A protein surface that mixes exposed carboxylates with tyrosine rings poses a double problem for an antibody, which must compensate charged groups for the water they lose while also fitting against broad aromatic side chains. The site examined here, on a DUF5110 domain-containing protein from Prevotella, was such a surface, formed by strands and their adjoining acidic loops. All structures and binding outcomes described below were computed, and none was measured.

The target sequence was: MDAYANLHIVVGKTIAVKGKASKAYFTIEPDEDDVYDKSYKVYNAHFNGVSVQYSTYAYADVLYLTINKEDYHINDYDGACDSHIKNLRHQYKKTKTGEILTLTCTKDIPLFSDNSNRRVILKKGSVLTFNVKK

The starting antibody Fv was: VH: QVQLQQPGAELVKPGASVKLSCKASGYNISFFDIHWVKQRPGRGLEWIGRIFPYKEKTAYNEKFKSKATLTVDKPSSTAYMALSSLTSADSAVYYCARMPPPGVTRSTYWGQGTTLTVSS VL: QAVVTQESALTTSPGETVTLTCRSSTGAVTTRNYANWVQEKPDHLFTGLIGGNGNRIPGVPARFSGSLIGDKAALTITGGQTEDEAIYFCALRYKGLWVFGGGTKLTVL

Predicted complex (target, then binder):
């Protein structure tokens, strides 16, 4: 898998992440015991200064950014209220060699640290592209 | 910030039951597995079981199926482990841990552990 | 029930490379066992090191790496440091059930 980014992230200061990932990989994880209702997809990409993971499973989509050894996440929960993940538009396009997933921020998206009370802002217009090849 | 809060200690008599709590904060408890782990001095770690709170779906180590029952109260964001018919062999430190789904590489978060003492 | 076996103890020195192993009684360890590695330091301080896809958990020092070597899961510490003195557990998944190894006490002299 190849991955591309054009991200603007507010971490105190704004940082820009642009170009091709140095490492990217994709897995489909089986749900052997029917815990999560279906198999789930995991997209991983490493850029300079930022690692990205996007997961899709039955009850939530989760985006992680890892910056300075700190994990920042946003996840979709059942969608009953204003969810910031709804501002992360995902589009799937089939190709001859596989599939392209594009994630686009339609508004600023706050991501919350698992490790502290810090937040980062993924700016409107930020884009992640995952090109999954056979 | 993700935290799992456990009581520091429990003292109970043989033959009794106890319900150990694990209060989750800083995330939505519904969407992450909670695992329970037993540690006795010099005996390493034993996996007791896990619960997926959204579906309340459980899995148990066979050794603990008649000993442990895992539940969750989603409104209070609290996972529970009930231990029945307590003996001195049940004296241990018990941890709850949030772990990601298999194949998802993310940080794990451990409670500080509850020291259970079963004594006459 | 499956048994997961680790070296009981290993000794290394600062700057040396050491490899800890994790063997399954049921056969070769594969990616479907989702091998996890966890470090325990004094006062019951548990830290995940290697996740189920064999990759380092974010924030873990680069000297730690996970792999499958032969029939076993392996944790390699490249250029070990004195603070790496700890107990290291592996855990293997068998169709939704997890089994911990007995743990390896790593001494760094």
């Amino acid at each position: 898998m190849d991955a591309y980014a054009n991200l603007h992230i507010v971490v105190g200061k704004t940082i820009a992440v642009k170009g091709k990932a140095s490492k990217a990989y994709f897995t489909i994880e089986p749900d052997e015991d029917d815990v999560y209702d279906k198999s789930y997809k995991v997209y991983n990409a490493h850029f300079n200064g930022v690692s990205v993971q996007y997961s899709t499973y039955a009850y939530a989509d989760v985006l992680y950014l890892t910056i300075n050894k700190e994990d920042y996440h946003i996840n979709d929960y059942d969608g009953a209220c204003d969810s910031h993940i709804k501002n992360l538009r995902h589009q799937y396009k089939k190709t001859k060699t596989g599939e392209i997933l594009t994630l686009t921020c339609t508004k600023d998206i706050p991501l919350f640290s698992d490790n502290s009370n810090r937040r980062v802002i993924l700016k409107k217009g930020s884009v992640l592209t995952f090109n999954v090849k056979k | 910030q993700v935290q799992l809060q456990q009581p520091g200690a429990e003292l109970v008599k043989p033959g009794a039951s106890v319900k150990l709590s694990c209060k989750a904060s800083g995330y939505n408890i519904s969407f992450f597995d909670i695992h329970w782990v037993k540690q006795r001095p010099g005996r390493g770690l034993e996996w007791i079981g896990r619960i997926f709170p959204y579906k309340e779906k459980t899995a148990y180590n066979e050794k603990f199926k008649s000993k442990a029952t895992l539940t969750v109260d989603k409104p209070s964001s609290t996972a529970y482990m009930a231990l029945s018919s307590l003996t001195s062999a049940d004296s241990a430190v018990y941890y709850c841990a949030r772990m990601p789904p298999p194949g998802v590489t993310r940080s794990t978060y451990w409670g500080q552990g509850t020291t259970l003492t079963v004594s006459s | 029930q499956a048994v997961v076996t680790q070296e009981s103890a290993l000794t290394t020195s600062p700057g040396e490379t050491v490899t800890l192993t994790c063997r399954s009684s049921t056969g070769a360890v594969t990616t479907r066992n989702y091998a996890n590695w966890v470090q325990e330091k004094p006062d019951h301080l548990f830290t995940g090191l290697i996740g189920g896809n064999g990759n380092r958990i974010p924030g873990v020092p680069a000297r730690f790496s996970g792999s499958l070597i032969g029939d076993k899961a392996a944790l390699t510490i490249t250029g070990g440091q004195t603070e790496d003195e700890a107990i290291y557990f592996c855990a293997l998944r068998y169709k939704g059930l997890w089994v911990f190894g007995g743990g390896t006490k790593l001494t760094v002299l």

Residues were numbered sequentially along each chain, without an antibody numbering scheme, and binder residues are marked VH or VL. Each variant was compared with the parent sequence, meaning the best design up to that point.

The first edit changed VH tyrosine 109 to methionine, at a CDR-H3 position hydrogen-bonded to target Asn115. For this variant, predicted binding deteriorated sharply, and the parent sequence was kept. No reliable pose emerged, but methionine lacks both the ring and the hydroxyl, so loss of the polar contact was a plausible cause.

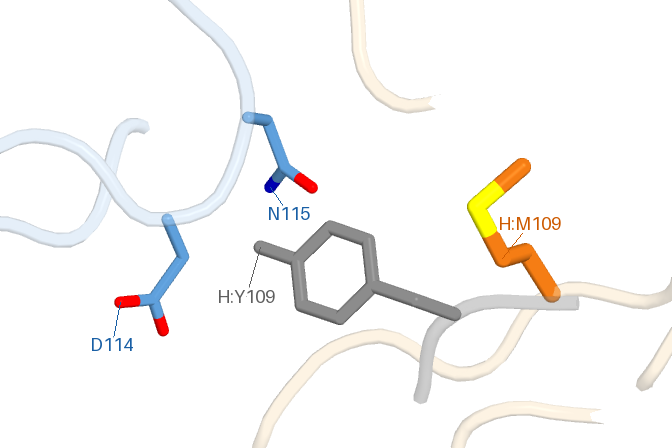
VH tyrosine 109 to methionine beside target Asp114 and Asn115, with the old side chain gray, the new one orange and target residues blue. Each close-up shows one of several predicted models, with close polar atoms joined by dashes; the text counts only contacts that most of the models share.

In CDR-H2, VH Lys55 formed a salt bridge with target Asp37 and lay against target Tyr59. When lysine 55 to leucine was modeled, the complex was strongly destabilized, and the edit was discarded. The binder could not be placed with confidence. Leucine preserved hydrocarbon bulk but offered the carboxylate no partner, suggesting that the charge mattered.

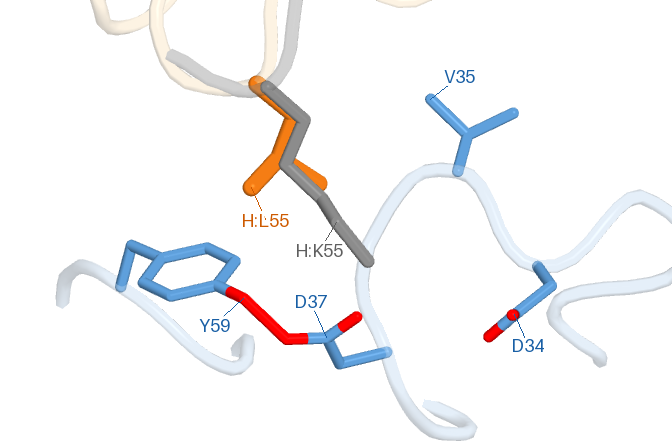
VH lysine 55 to leucine, overlaid on the parent pose near target Asp34, Val35, Asp37 and Tyr59.

The same partner of target Asp37 was next changed from VH lysine 55 to aspartate. Predicted affinity was far lower than that of the parent sequence, which was retained. The pose was again uncertain. Both replacements removed the positive charge, and aspartate probably added repulsion from the acidic loop.

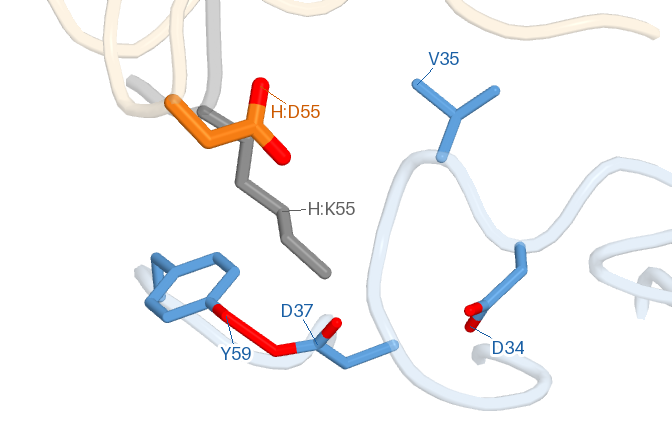
VH lysine 55 to aspartate, overlaid on the parent pose near target Asp34, Val35, Asp37 and Tyr59.

In CDR-L2, VL proline 58 to arginine replaced a residue resting on target Thr66 and Asp71. The edit weakened predicted binding and was dropped. No dependable geometry was obtained. Despite the nearby carboxylate, a long, flexible cation may have been a poor substitute for a compact ring that restrained the backbone.

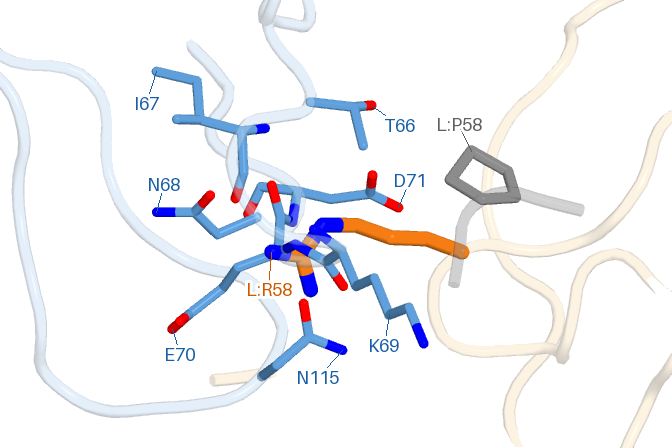
VL proline 58 to arginine, overlaid on the parent pose near target Thr66, Lys69 and Asp71.

The edit of VH glycine 103 to aspartate altered a CDR-H3 residue that only grazed target Glu29. For this variant, binding was expected to deteriorate greatly, so the parent sequence stood. Although the pose was unresolved, an added side chain could have crowded the loop or restricted its backbone, and this one also brought like charges together.

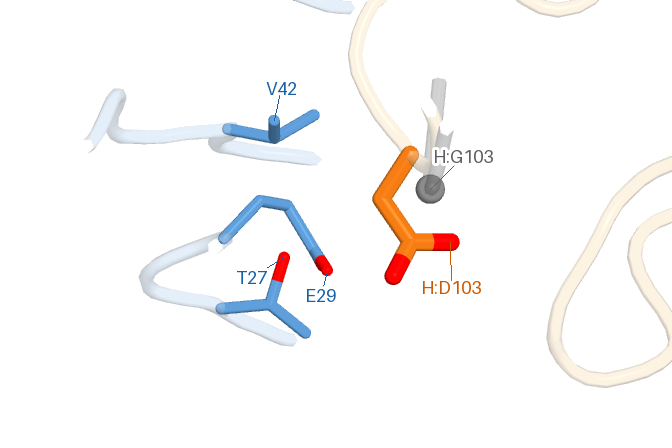
VH glycine 103 to aspartate, overlaid on the parent pose near target Thr27, Glu29 and Val42.

One variant combined VH arginine 50 to lysine, phenylalanine 52 to tyrosine and proline 102 to alanine. On the target, Val35 touched VH Arg50 and Phe52, Tyr36 touched VH Phe52 and Pro102, Tyr59 touched VH Phe52, and Tyr40 hydrogen-bonded to the VH Pro102 backbone. When these edits were modeled, the complex was severely destabilized, and none was kept. No credible pose remained. Together they may have disturbed the fit around target Val35 and Tyr36, but no single edit could be blamed.

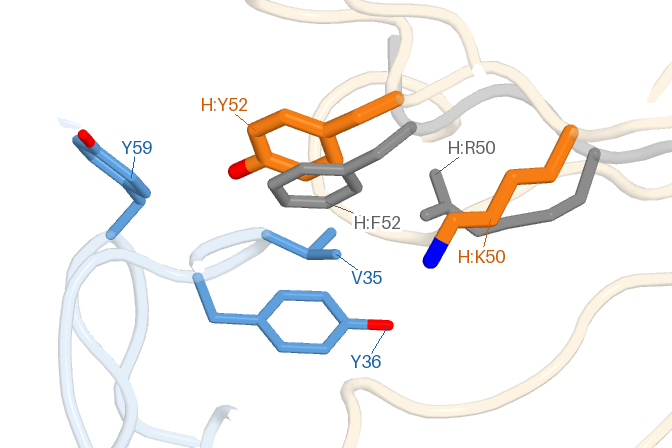
VH phenylalanine 52 to tyrosine and arginine 50 to lysine, overlaid on the parent pose near target Val35, Tyr36 and Tyr59.

In CDR-L3, VL arginine 93 to glutamine replaced a residue salt-bridged to target Glu32 and Asp33. Computed affinity fell far below that of the parent sequence, and arginine was retained. The binder's position was uncertain, but a neutral amide presumably could not compensate adjacent carboxylates as the guanidinium group had.

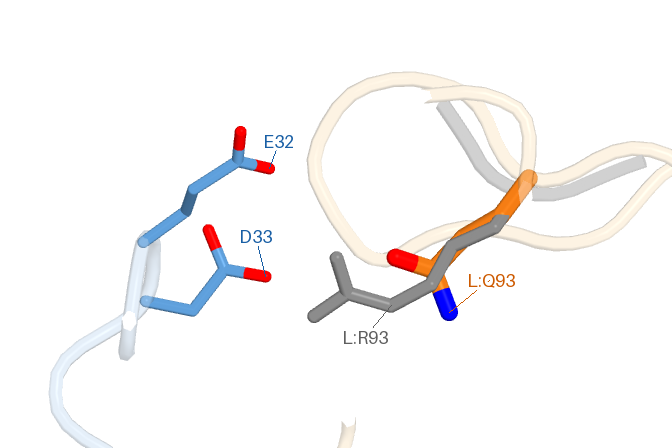
VL arginine 93 to glutamine, overlaid on the parent pose near target Glu32 and Asp33.

VH Ser107, in CDR-H3, was hydrogen-bonded to target Asp71. Changing serine 107 to glutamate greatly weakened predicted binding, and the variant was set aside. It yielded no trustworthy pose. The edit exchanged a small hydrogen-bond donor for a larger anion, which target Asp71 and Asp114 probably repelled.

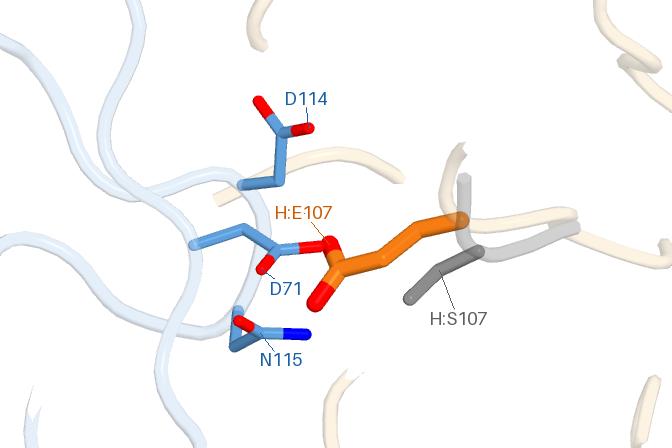
VH serine 107 to glutamate, overlaid on the parent pose near target Asp71, Asp114 and Asn115.

In CDR-H1, VH phenylalanine 31 to leucine replaced a ring lying against target Tyr59 and Tyr77. For this variant, predicted binding improved, and it became the parent sequence. VH Leu31 touched target Val62 and hydrogen-bonded through its backbone to target Tyr59, while VH Phe32 reached target Tyr64 and VL Arg32 reached target Pro30. The smaller hydrophobic residue apparently let the loop settle against the strands.

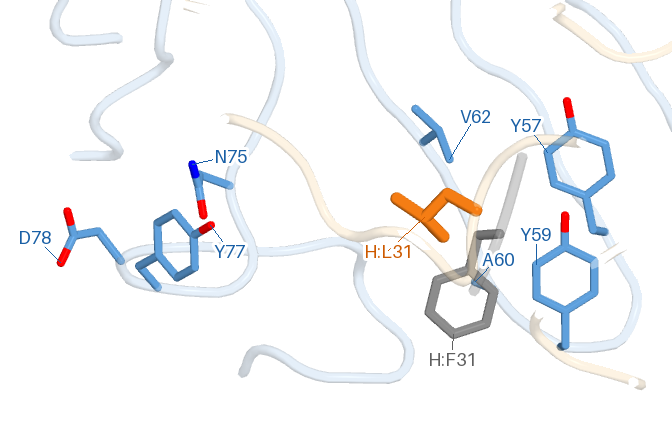
VH phenylalanine 31 to leucine among target Tyr57, Tyr59, Val62 and Tyr77.

VH Tyr54, in CDR-H2, also leaned on target Tyr59. When tyrosine 54 to valine was modeled, the complex was destabilized, and tyrosine was kept. Valine touched target Tyr59 and Tyr77, and VH Leu31 gained target Asn75, but VH Lys57 lost its hydrogen bond to the target Asp33 backbone. These contacts did not clearly explain the result, although valine offered less packing surface.

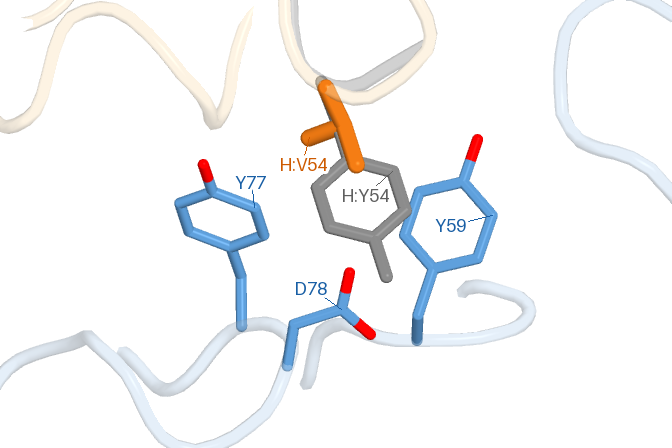
VH tyrosine 54 to valine beside target Tyr59, Tyr77 and Asp78.

Another variant joined VH phenylalanine 52 to leucine, VH arginine 106 to tyrosine and VL tyrosine 34 to asparagine. The original residues had, respectively, contacted target Val35, Tyr36 and Tyr59, hydrogen-bonded to target Gln53 while touching Tyr64, and hydrogen-bonded to target Glu29. Predicted affinity was much lower, leaving the parent sequence in place. No pose was well defined, and the likely losses of aromatic packing, charge and hydrogen bonding could not be separated.

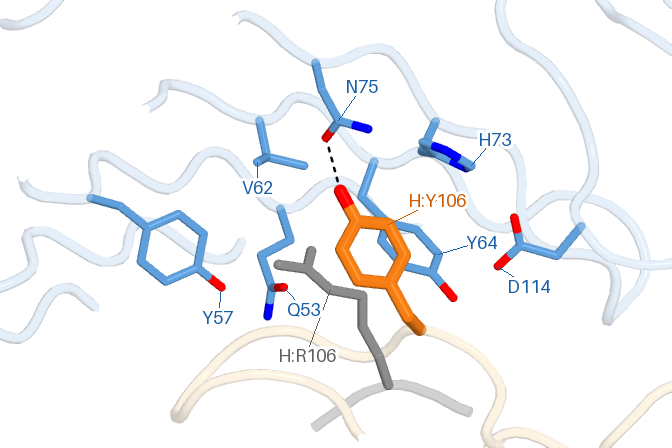
VH arginine 106 to tyrosine among target Gln53, Tyr64, His73 and Asp114.

In CDR-H1, VH asparagine 28 to glycine removed a side chain at a position that touched and hydrogen-bonded to target Asp76. The edit strengthened predicted binding and was carried forward. Glycine only brushed target Asp76 and Tyr77, and the binder shifted. VH Phe52 gained target Tyr57 and Ala58, and the VH Gly103 backbone bonded to target Gln53. Meanwhile VH Phe52 and Tyr54 left target Tyr59, and VH Lys57 lost a hydrogen bond to the target Asp33 backbone. Reduced bulk or greater flexibility may have allowed better overall seating.

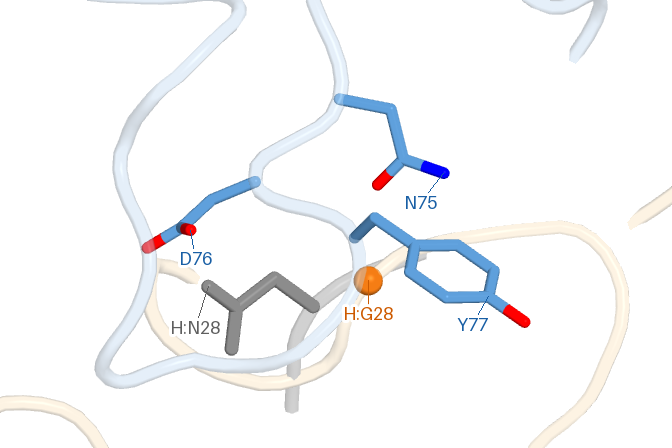
VH asparagine 28 to glycine beside target Asn75, Asp76 and Tyr77.

VL Asn55, in CDR-L2, by then made no persistent target contact. For the asparagine 55 to glutamine variant, predicted binding was essentially unchanged, and the parent sequence was retained. Glutamine likewise found no partner, consistent with a peripheral position, and VH Arg106 lost a hydrogen bond to the target Tyr72 backbone without evident cost.

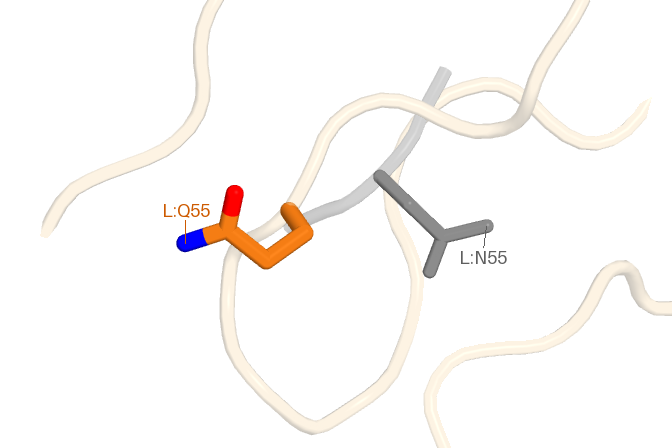
VL asparagine 55 to glutamine, with no target residue near enough to be drawn.

The next variant combined VH valine 104 to phenylalanine, VH threonine 105 to serine and VL isoleucine 57 to tyrosine. VH Val104 had touched target Tyr64, VH Thr105 had packed against target Gln53 and bonded to it through backbone and side chain, and VL Ile57 had no lasting contact. When the edits were modeled, the complex was stabilized, and all three entered the parent sequence. VH Phe104 spanned target Val42, Ser55, Tyr57 and Tyr64, VH Ser105 kept only the backbone bond, and VL Tyr57 remained unengaged. The VH Gly26 backbone also bonded to target His73. Fuller coverage of the strands was a plausible explanation, though no edit was tested alone.

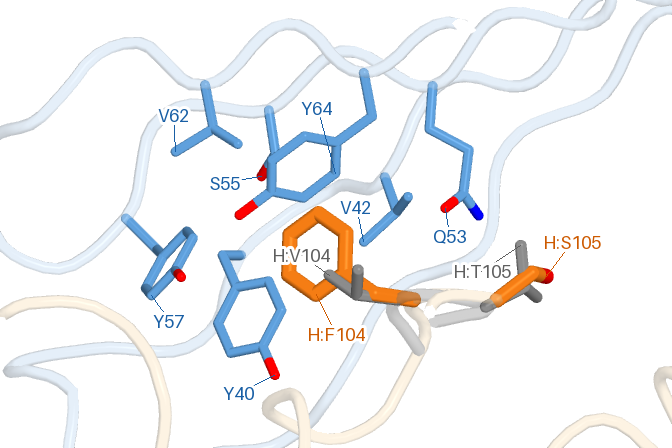
VH valine 104 to phenylalanine and threonine 105 to serine beside target Val42, Gln53, Ser55, Tyr57 and Tyr64.

VH phenylalanine 52 to methionine was then combined with VH glycine 103 to phenylalanine and VL lysine 95 to asparagine. These positions had, respectively, contacted target Val35, Tyr36, Tyr57 and Ala58, made the backbone bond to target Gln53, and touched target Glu32. Predicted affinity was far lower, and the edits were rejected. The pose was indeterminate. Crowding at VH position 103 would fit the earlier aspartate result, but the lost ring or charge could equally have contributed.

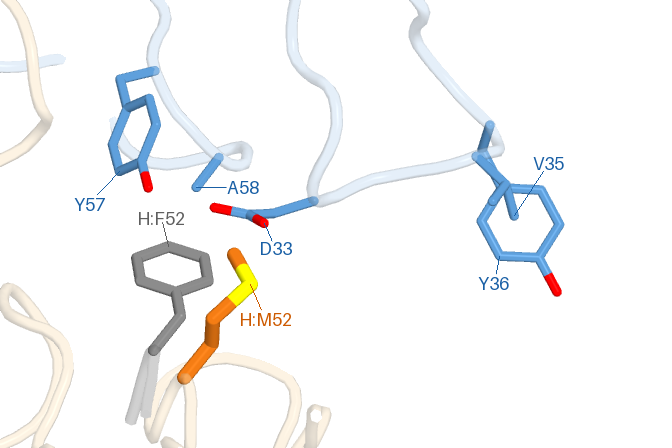
VH phenylalanine 52 to methionine among target Val35, Tyr36, Tyr57 and Ala58.

In CDR-H2, VH arginine 50 to glutamate replaced a residue packed against target Val35. The edit markedly weakened predicted binding and was not adopted. Glutamate touched and hydrogen-bonded to target Tyr36 in a shifted pose, where VH Phe104 gained target Val62 and VH Arg106 bonded to target Gln53. However, VH Gln1 and Val2 lost contacts with target Asp114 to Ser116. Charge reversal beside the acidic loop may have displaced the binder, although the earlier combination containing lysine left open whether positive charge alone sufficed.

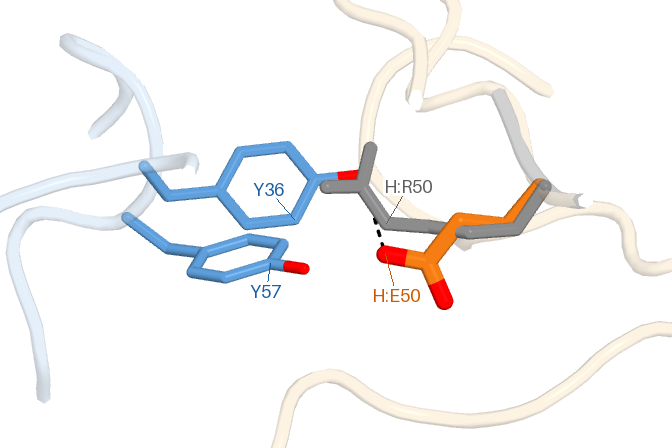
VH arginine 50 to glutamate near target Tyr36 and Tyr57, with the parent binder overlaid on the new pose.

The best design overall carried VH Gly28, Leu31, Phe104 and Ser105 together with VL Tyr57. It had a confidently modeled interface and was predicted to bind far better than the starting Fv.

Its sequence was: VH: QVQLQQPGAELVKPGASVKLSCKASGYGISLFDIHWVKQRPGRGLEWIGRIFPYKEKTAYNEKFKSKATLTVDKPSSTAYMALSSLTSADSAVYYCARMPPPGFSRSTYWGQGTTLTVSS VL: QAVVTQESALTTSPGETVTLTCRSSTGAVTTRNYANWVQEKPDHLFTGLIGGNGNRYPGVPARFSGSLIGDKAALTITGGQTEDEAIYFCALRYKGLWVFGGGTKLTVL

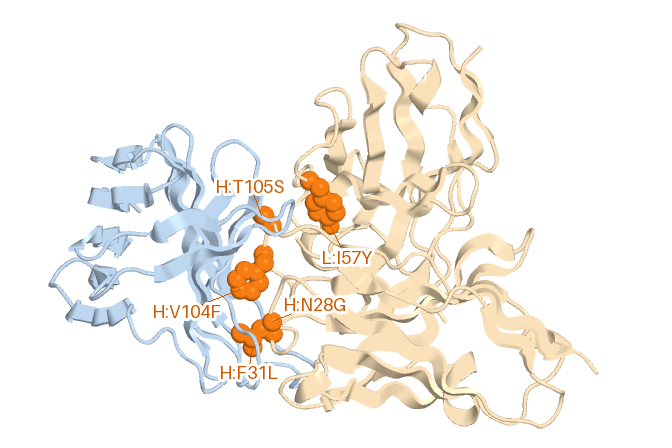
The final complex, with the target pale blue, the binder pale orange and side chains differing from the start shown as orange spheres.

Taken together, the predictions favored cations and hydrogen-bond donors facing the target's carboxylates. VH Lys55 paired with target Asp37, VH Lys57 with Asp34, VH Arg98 with Asp114, and VH Arg106 with Asp71 and Asp114. Arginine was also preferred at VH 50 and VL 93, although the latter's salt bridges were not evident in the final model. VH Tyr109 and the VH amino terminus held the target loop from Asp114 to Ser116.

Against target Val35, Tyr36, Tyr57 and Tyr64, the models favored hydrophobic residues of suitable size: leucine at VH 31, prolines at VH 101 and 102, and phenylalanines at VH 52 and 104, the last two supported only by contacts and combined edits. They also preferred glycine at VH 28 and 103, serine at VH 107, tyrosine at VH 54 and proline at VL 58. The changes to avoid, by these predictions, were new carboxylates facing acidic residues, neutralization of the cations at VH 55 and VL 93, and added bulk at VH 103.